Researcher: The surface our minibinder is meant to cover is a stretch of helices and an adjoining loop on a DUF86 domain-containing protein from Blastochloris sulfoviridis.

The target sequence is MSSSCRSTSPGWHASSNGTPSMPTDRPAVRFQDIIEAIDSIRAYVGDMEPADLVEHTLVLDGVAYCLLRISEAAMKLGPAADTLAPGQPWPQIRTVGNWLRHRYDGVDIEIVRRIVWHDLDGLRAACARALETLGEQG

The starting binder is EIEEKLKRSGLSSELIRQLKRIWAAVKIFLKNIKSKIKDEDDFSSRATKLLRLLAKEAFKLYDKVSDPEEKKDIAEVYKVMREEYLKEAAA

Modelled complex:
């Protein structure tokens, strides 16, 4: 239902390219971290309508924390993310934390809404496929 | 104001104690950041990260409570904590 087939808004694409960091020795752990953060976001937003997010300050702040966790895991993956889980906007995912640091002085809630309701399913699927590939090699 | 909000809530004594402990720790960390960090951009970044940690800890309590009224009360207490946090950070 909430697929990413219409990614016309500034979700993951809101920021400049992220600078690649050194690859992690344990990419499976980083992909699992992303999946866990996505599952936390899903649990916390529950059946909430996208328009209601602004009324739920605790949920919004908790979601922002989870998005920062996703960004950090993507930074630790570096180029391995692009190789192992192609088709996701990894440069933008790595830099999402930069604009989230200004949350209480002007973060655009529309960006958070777009990511949460339109972009997470595709990211989760890509990470799950990457884990399958890594498990087949192990 | 946090004490008053907690007193008016329908939260159990255990949840009130946990929220008080989280808030007390966050206030100590904020005080330390205010005393040690002079650059405004560095302060803002650290203070925002600490606020998100407060949200994370409150979220743990929110998530494990199944009663919708208790969830609502935790969210309202967090809202007051957030307001007081921002006032103290700006001071």
């Amino acid at each position: 239902m909430s697929s990413s087939c219409r990614s016309t808004s500034p979700g993951w694409h809101a920021s400049s390219n992220g600078t690649p960091s050194m690859p992690t020795d344990r990419p499976a752990v980083r992909f699992q971290d992303i999946i866990e953060a996505i599952d936390s976001i899903r649990a916390y937003v529950g059946d909430m309508e996208p328009a209601d997010l602004v009324e739920h300050t605790l949920v919004l702040d908790g979601v922002a924390y989870c998005l920062l966790r996703i960004s950090e895991a993507a930074m630790k993956l570096g180029p391995a993310a692009d190789t192992l889980a192609p088709g996701q906007p990894w440069p933008q995912i790595r830099t999402v934390g930069n604009w989230l640091r200004h949350r209480y002085d002007g973060v655009d809630i529309e960006i958070v809404r777009r990511i949460v309701w339109h972009d997470l399913d595709g990211l989760r699927a890509a990470c799950a496929r990457a884990l399958e590939t890594l498990g087949e090699q192990g | 104001e946090i004490e008053e909000k907690l007193k008016r809530s329908g939260l159990s004594s255990e949840l009130i104690r946990q929220l008080k402990r989280i808030w007390a720790a966050v206030k100590i960390f904020l005080k330390n950041i205010k005393s040690k960090i002079k650059d405004e951009d560095d302060f803002s970044s650290r203070a925002t990260k600490l606020l998100r940690l407060l949200a994370k800890e409150a979220f743990k309590l929110y998530d494990k409570v199944s009663d919708p009224e208790e969830k609502k009360d935790i969210a309202e207490v967090y809202k007051v904590m957030r307001e007081e946090y921002l006032k103290e950070a700006a001071a």

Modeller: Every structure and binding outcome here is a computed prediction, untested by experiment. Each mutant is compared with the reference, the best design so far. We begin with the starting binder, which the model cannot place confidently on the target.

Researcher: What do the binder mutations Tyr62Glu and Ala75Ile do?

Modeller: Predicted affinity is lower. Helix 3 trades an aromatic ring for a negative charge and helix 4 gains a branched side chain, but with neither design reliably placed, contacts cannot explain the decline.

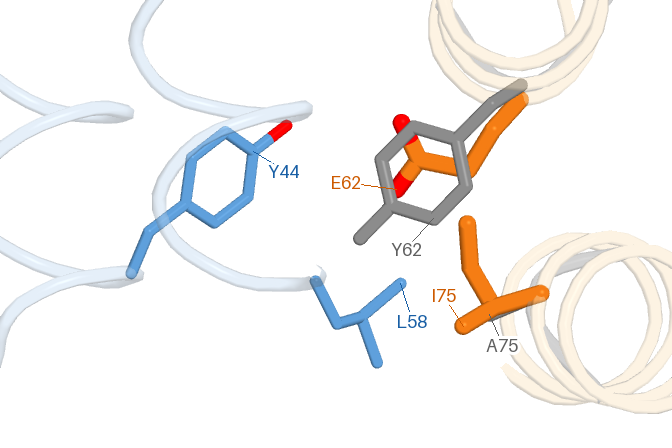
Tyr62Glu and Ala75Ile near target Tyr44 and Leu58, with the old binder overlaid on the new pose, old side chains gray, new ones orange and target residues blue. Each close-up shows one of several predicted models, with close polar atoms joined by dashes; the discussion ignores those that don't recur across predictions.

Researcher: And Ala55Val with Lys56Leu?

Modeller: Predicted affinity is about the same. Both make helix 3 more hydrophobic, yet the binding position remains uncertain, so the reference stays.

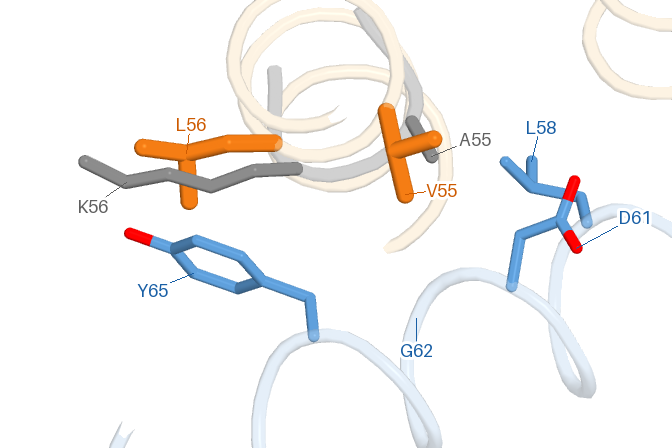
Ala55Val and Lys56Leu with target Leu58, Asp61, Gly62 and Tyr65.

Researcher: What about Phe59Tyr and Arg82Met?

Modeller: This mutant is less likely to bind, by the model. It adds a hydroxyl on helix 3 and removes a positive charge from helix 4, with no dependable pose to show which matters.

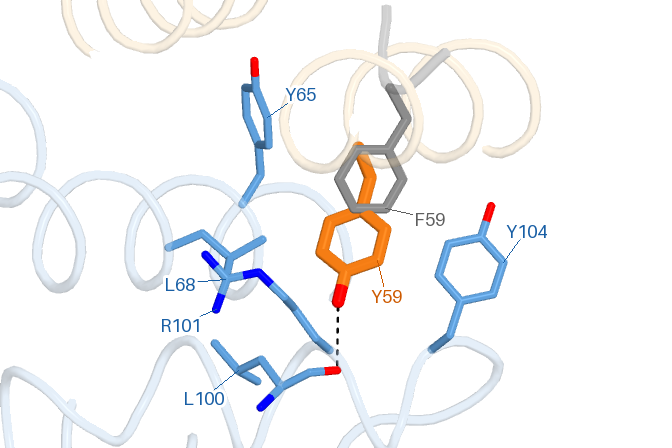
Phe59Tyr, with the old binder overlaid on the new pose, near target Tyr65, Leu68, Leu100, Arg101 and Tyr104.

Researcher: How does Ser44Glu with Lys56Ala fare?

Modeller: Predicted affinity is higher. A credible pose emerges, with helix 3 laying Glu44 against target His102 and Tyr104, and Ala56 against target Tyr65. Shedding the long lysine may let the helix approach that ring, though either mutation could be responsible. Both enter the reference.

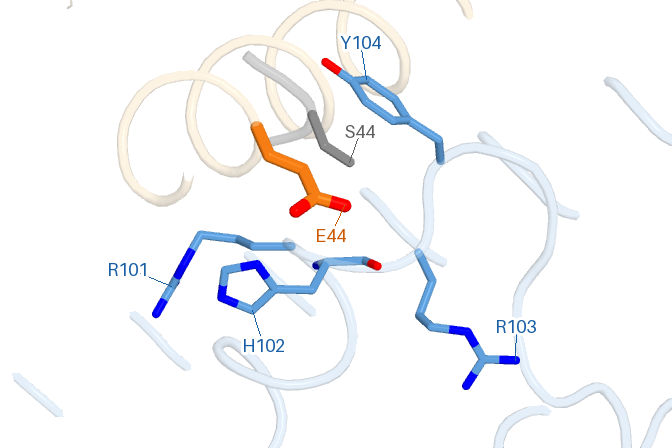
Ser44Glu beside target Arg101, His102, Arg103 and Tyr104.

Researcher: What happens with Leu53Lys and Ala58Val?

Modeller: The model makes this mutant more likely to bind. On helix 3, Lys53 rests on target Tyr65 as the leucine does, presumably through its hydrocarbon stem. Ala58 only grazes target Leu58, whereas the larger valine packs against it. That fuller hydrophobic contact may help, but its effect isn't isolated. Both are carried forward.

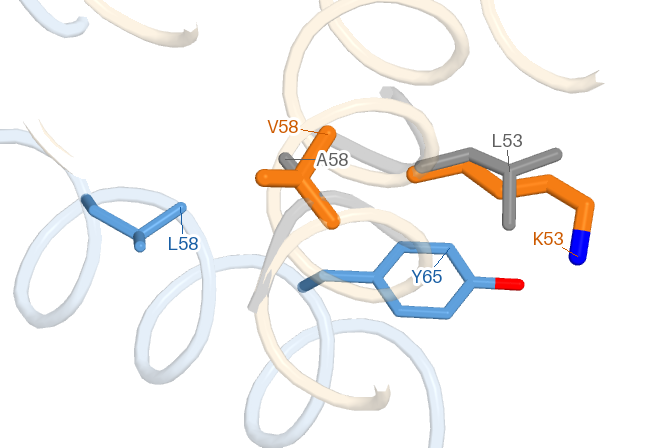
Leu53Lys and Ala58Val with target Leu58 and Tyr65.

Researcher: And Lys49Ile with Tyr78Lys?

Modeller: Predicted affinity is far lower, and the pose becomes uncertain. In the reference, Lys49 on helix 3 lies across target Tyr65 and Leu68 and forms a salt bridge with Glu72. Tyr78 on helix 4 covers target Thr57, Leu58 and Asp61, hydrogen-bonding to the last. Isoleucine cannot form that salt bridge, and lysine lacks the flat ring.

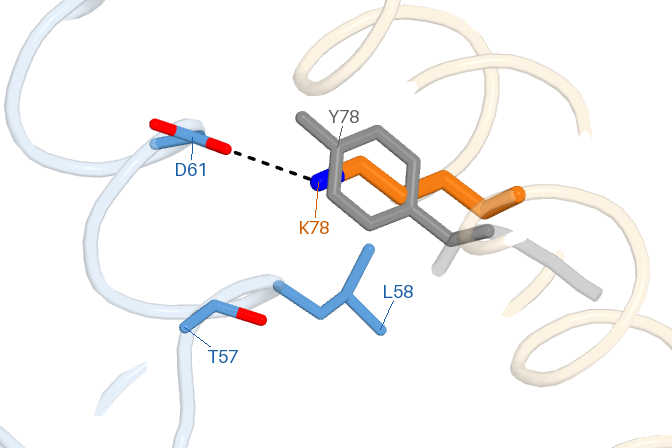
Tyr78Lys with target Thr57, Leu58 and Asp61.

Researcher: What if those positions become Lys49Asn and Tyr78Asn?

Modeller: Binding is again much less likely, by the model, with no reliable placement. Asparagine can hydrogen-bond, but it is short and neutral, so it probably replaces neither the lysine's reach to target Glu72 nor the tyrosine's broad packing. We can't tell which loss costs more.

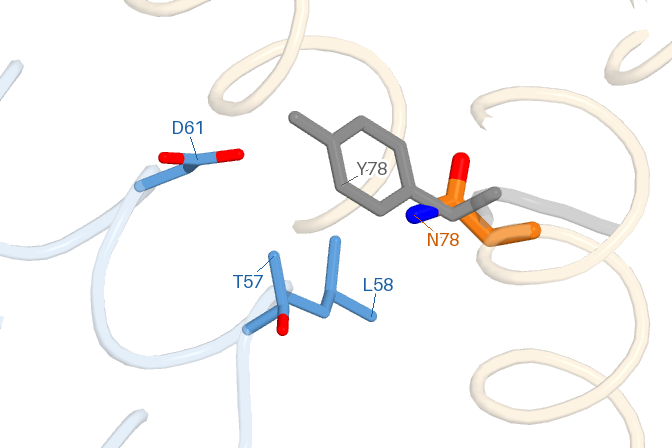
Tyr78Asn with target Thr57, Leu58 and Asp61.

Researcher: What does Glu44Asp do alone?

Modeller: It leaves predicted affinity essentially unchanged. In the current reference Glu44 merely brushes target Arg101, and aspartate does likewise. Shortening a side chain so loosely engaged, while keeping its charge, seems to matter little. Glu44 stays.

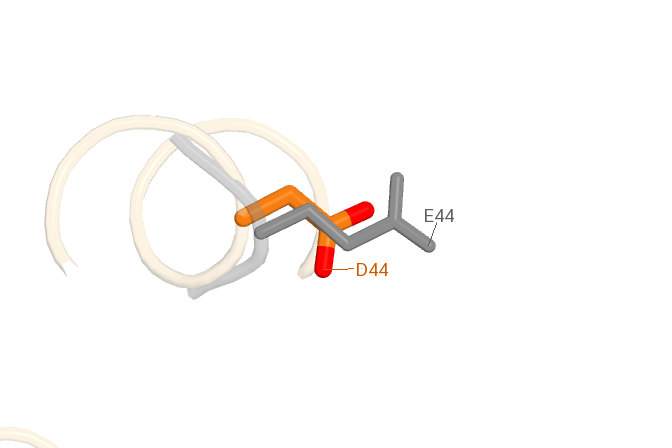
Glu44Asp, with no target residue close enough to draw.

Researcher: How about Asp41Val and Ala55Ile?

Modeller: Predicted affinity drops sharply, and the model no longer settles on a pose. Both sit on helix 3, where Asp41 hardly reaches target His102 and Ala55 sits against target Asp61. Isoleucine may crowd that close approach, although losing the charge at 41 could also contribute.

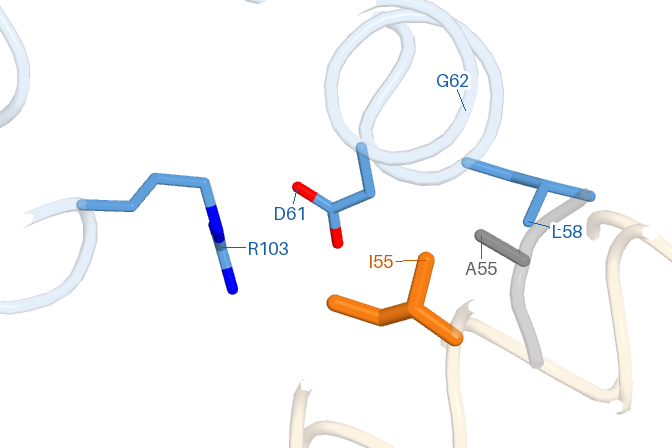
Ala55Ile with target Leu58, Asp61, Gly62 and Arg103.

Researcher: And Glu44Arg with Phe59His?

Modeller: This pair is much less likely to bind, by the model. Phe59 occupies a hydrophobic patch of target Ala43, Tyr44, Leu58 and Val59. The smaller, more polar histidine loses Ala43, and binder Tyr62 loses its packing and hydrogen bond with target His56. Arg44 gains contact with target Tyr104, but brings positive charge near target Arg101. Either mutation could be costly.

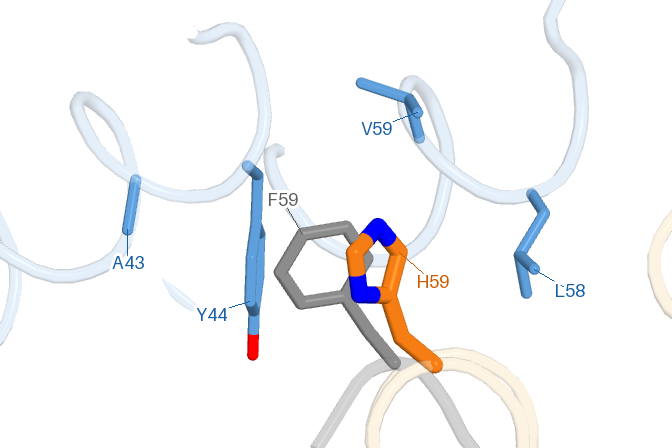
Phe59His with target Ala43, Tyr44, Leu58 and Val59.

Researcher: What is the effect of Arg82Tyr?

Modeller: Predicted affinity is far lower. Arg82 reaches from helix 4 to form a salt bridge with target Asp61, and with neutral tyrosine there the pose becomes unreliable. As the only mutation, it suggests this charge pair matters, which would also fit the earlier decline of the mutant containing Arg82Met.

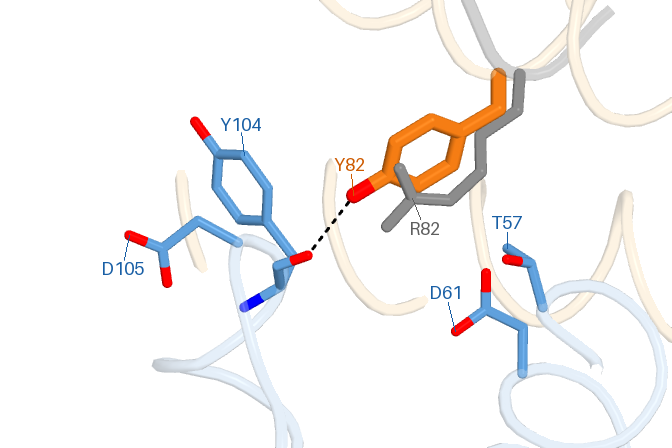
Arg82Tyr with target Thr57, Asp61, Tyr104 and Asp105.

Researcher: What about Phe59Arg and Tyr62Phe?

Modeller: The model finds binding far less likely and cannot place the binder with confidence. Arginine puts a charge where Phe59 meets the hydrophobic patch. Tyr62 lies against target His56 and Leu58, and phenylalanine lacks the hydroxyl for bonding to His56. Burying a charge seems the harsher change, but that is an inference.

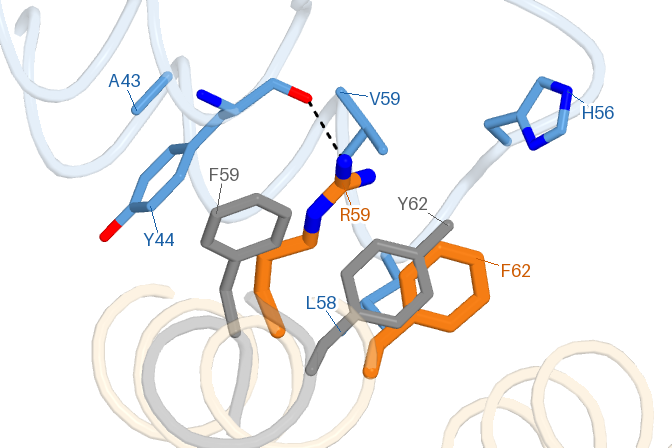
Phe59Arg and Tyr62Phe with target Ala43, Tyr44, His56, Leu58 and Val59.

Researcher: How does Arg52Tyr fare?

Modeller: Predicted affinity is far higher. Arg52, on helix 3, touches target Ala64 and Tyr65 and hydrogen-bonds to the backbone of Leu100. Tyrosine keeps all of that and adds packing against target Asp61, Leu68 and Leu100. Its ring probably fills this largely hydrophobic site better while its hydroxyl serves the backbone. Binder Arg82 also gains a hydrogen bond to the backbone of target Tyr104. This becomes the reference.

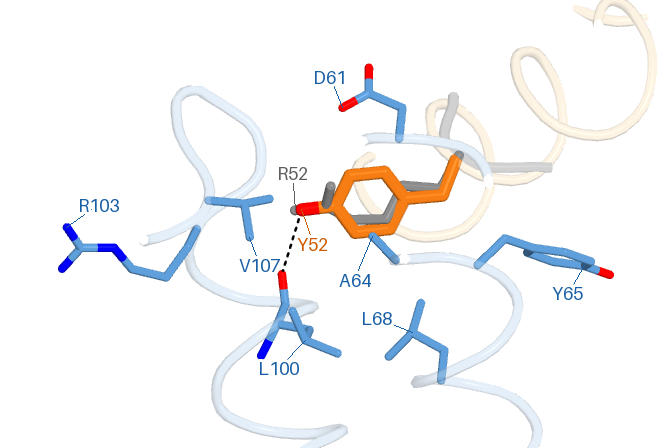
Arg52Tyr with target Asp61, Ala64, Tyr65, Leu68, Leu100, Arg103 and Val107.

Researcher: And Arg46Glu?

Modeller: Predicted affinity barely moves. Neither side chain at this helix 3 position makes lasting contact with the target, which may be why reversing the charge is tolerated. Binder Arg82 loses its bond to the target Tyr104 backbone without evident cost. The reference is unchanged.

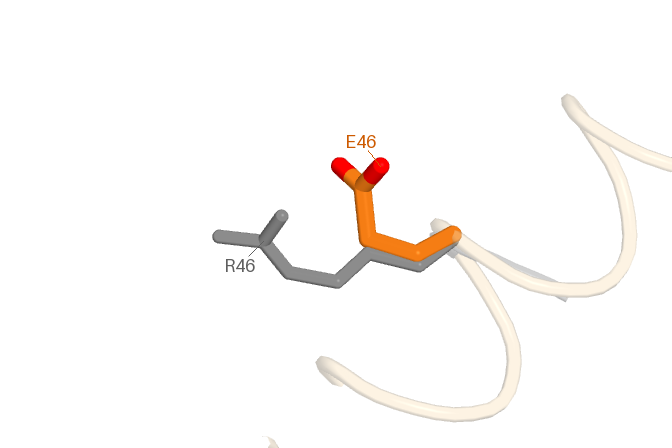
Arg46Glu, with no target residue near enough to show.

Researcher: What do Ala55Leu and Ala75Glu do?

Modeller: They make binding much less likely, by the model. Leu55 extends the alanine's contact with target Asp61 to Leu58 and Gly62. Glu75 packs against target His56 and Leu58 and hydrogen-bonds to His56, where alanine only skims Leu58. Binder Arg82 also packs against Asp61. Farther along helix 3, however, Glu44 loses target His102 and Tyr104, and Ser45 stops packing against target Arg101. The added bulk may lever the binder away from that end of the site, so local gains can mislead.

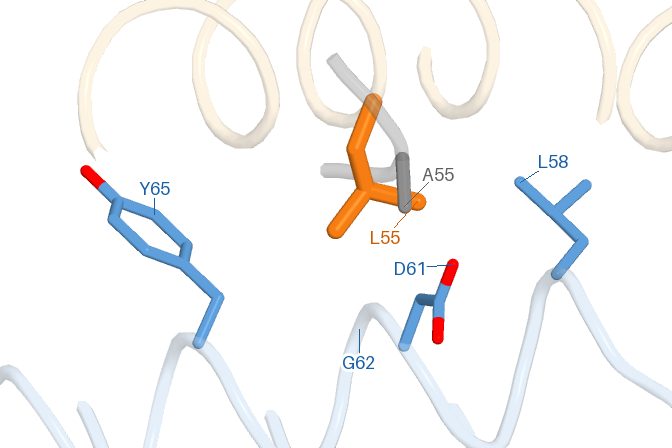
Ala55Leu with target Leu58, Asp61, Gly62 and Tyr65.

Researcher: And Ser45Gly with Phe59Tyr?

Modeller: Predicted affinity holds about level. Glycine gives up Ser45's hydrogen bond and most of its contact with target Arg101. Tyr59 keeps the ring's packing on target Tyr44 and Leu58, adds Val59, and hydrogen-bonds to the Ala43 backbone. Binder Tyr52 also picks up target Tyr104. Gains and losses may cancel, and neither mutation is kept.

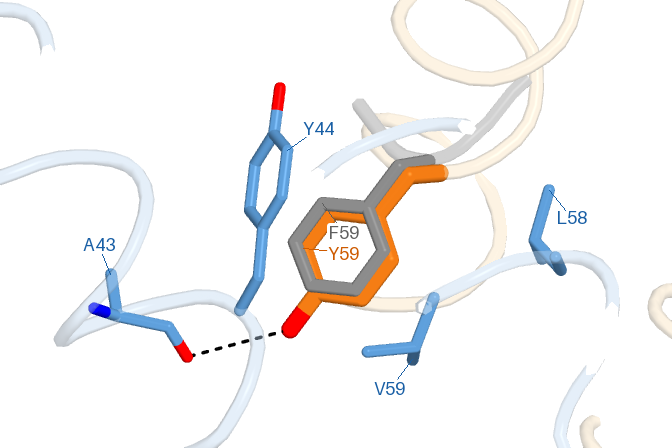
Phe59Tyr with target Ala43, Tyr44, Leu58 and Val59.

Researcher: Which design is best overall?

Modeller: The one carrying Ser44Glu, Arg52Tyr, Leu53Lys, Lys56Ala and Ala58Val. It has a confidently modelled interface and far higher predicted affinity than the starting binder.

Its sequence is EIEEKLKRSGLSSELIRQLKRIWAAVKIFLKNIKSKIKDEDDFESRATKLLYKLAAEVFKLYDKVSDPEEKKDIAEVYKVMREEYLKEAAA

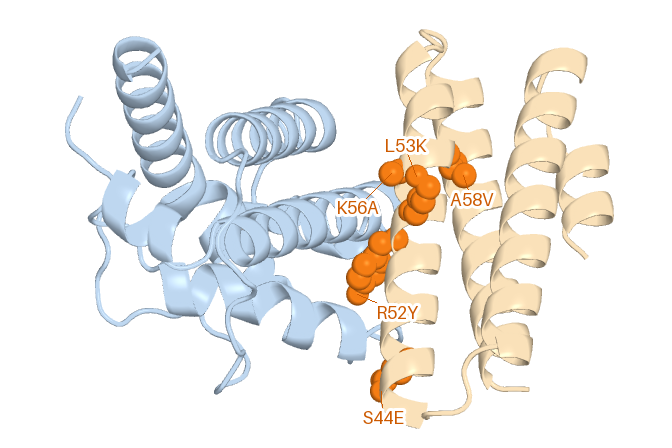
The final complex, with the target pale blue, the binder pale orange and side chains that differ from the start as orange spheres.

Researcher: So what does this target want from a binder?

Modeller: The predictions favor helices 3 and 4 covering hydrophobic patches and pairing with nearby acids. The clearest preferences, each from a single mutation, are binder Tyr52, packed among target Tyr65, Leu68 and Leu100 with a backbone hydrogen bond, and Arg82, paired with target Asp61.

Paired mutations give less certain support to Lys49 reaching target Glu72, and to Val58, a phenylalanine or tyrosine at 59, Tyr62 and Tyr78 around target Leu58. They also favor alanine at 55 and 56, where helix 3 passes target Asp61 and Tyr65. Near the target's loop, binder position 44 accepts either acid, while 46 tolerates either charge.

By the model, the things to avoid are removing the salt bridges, putting histidine or arginine at 59, and adding bulk at 55 that may cost contacts elsewhere.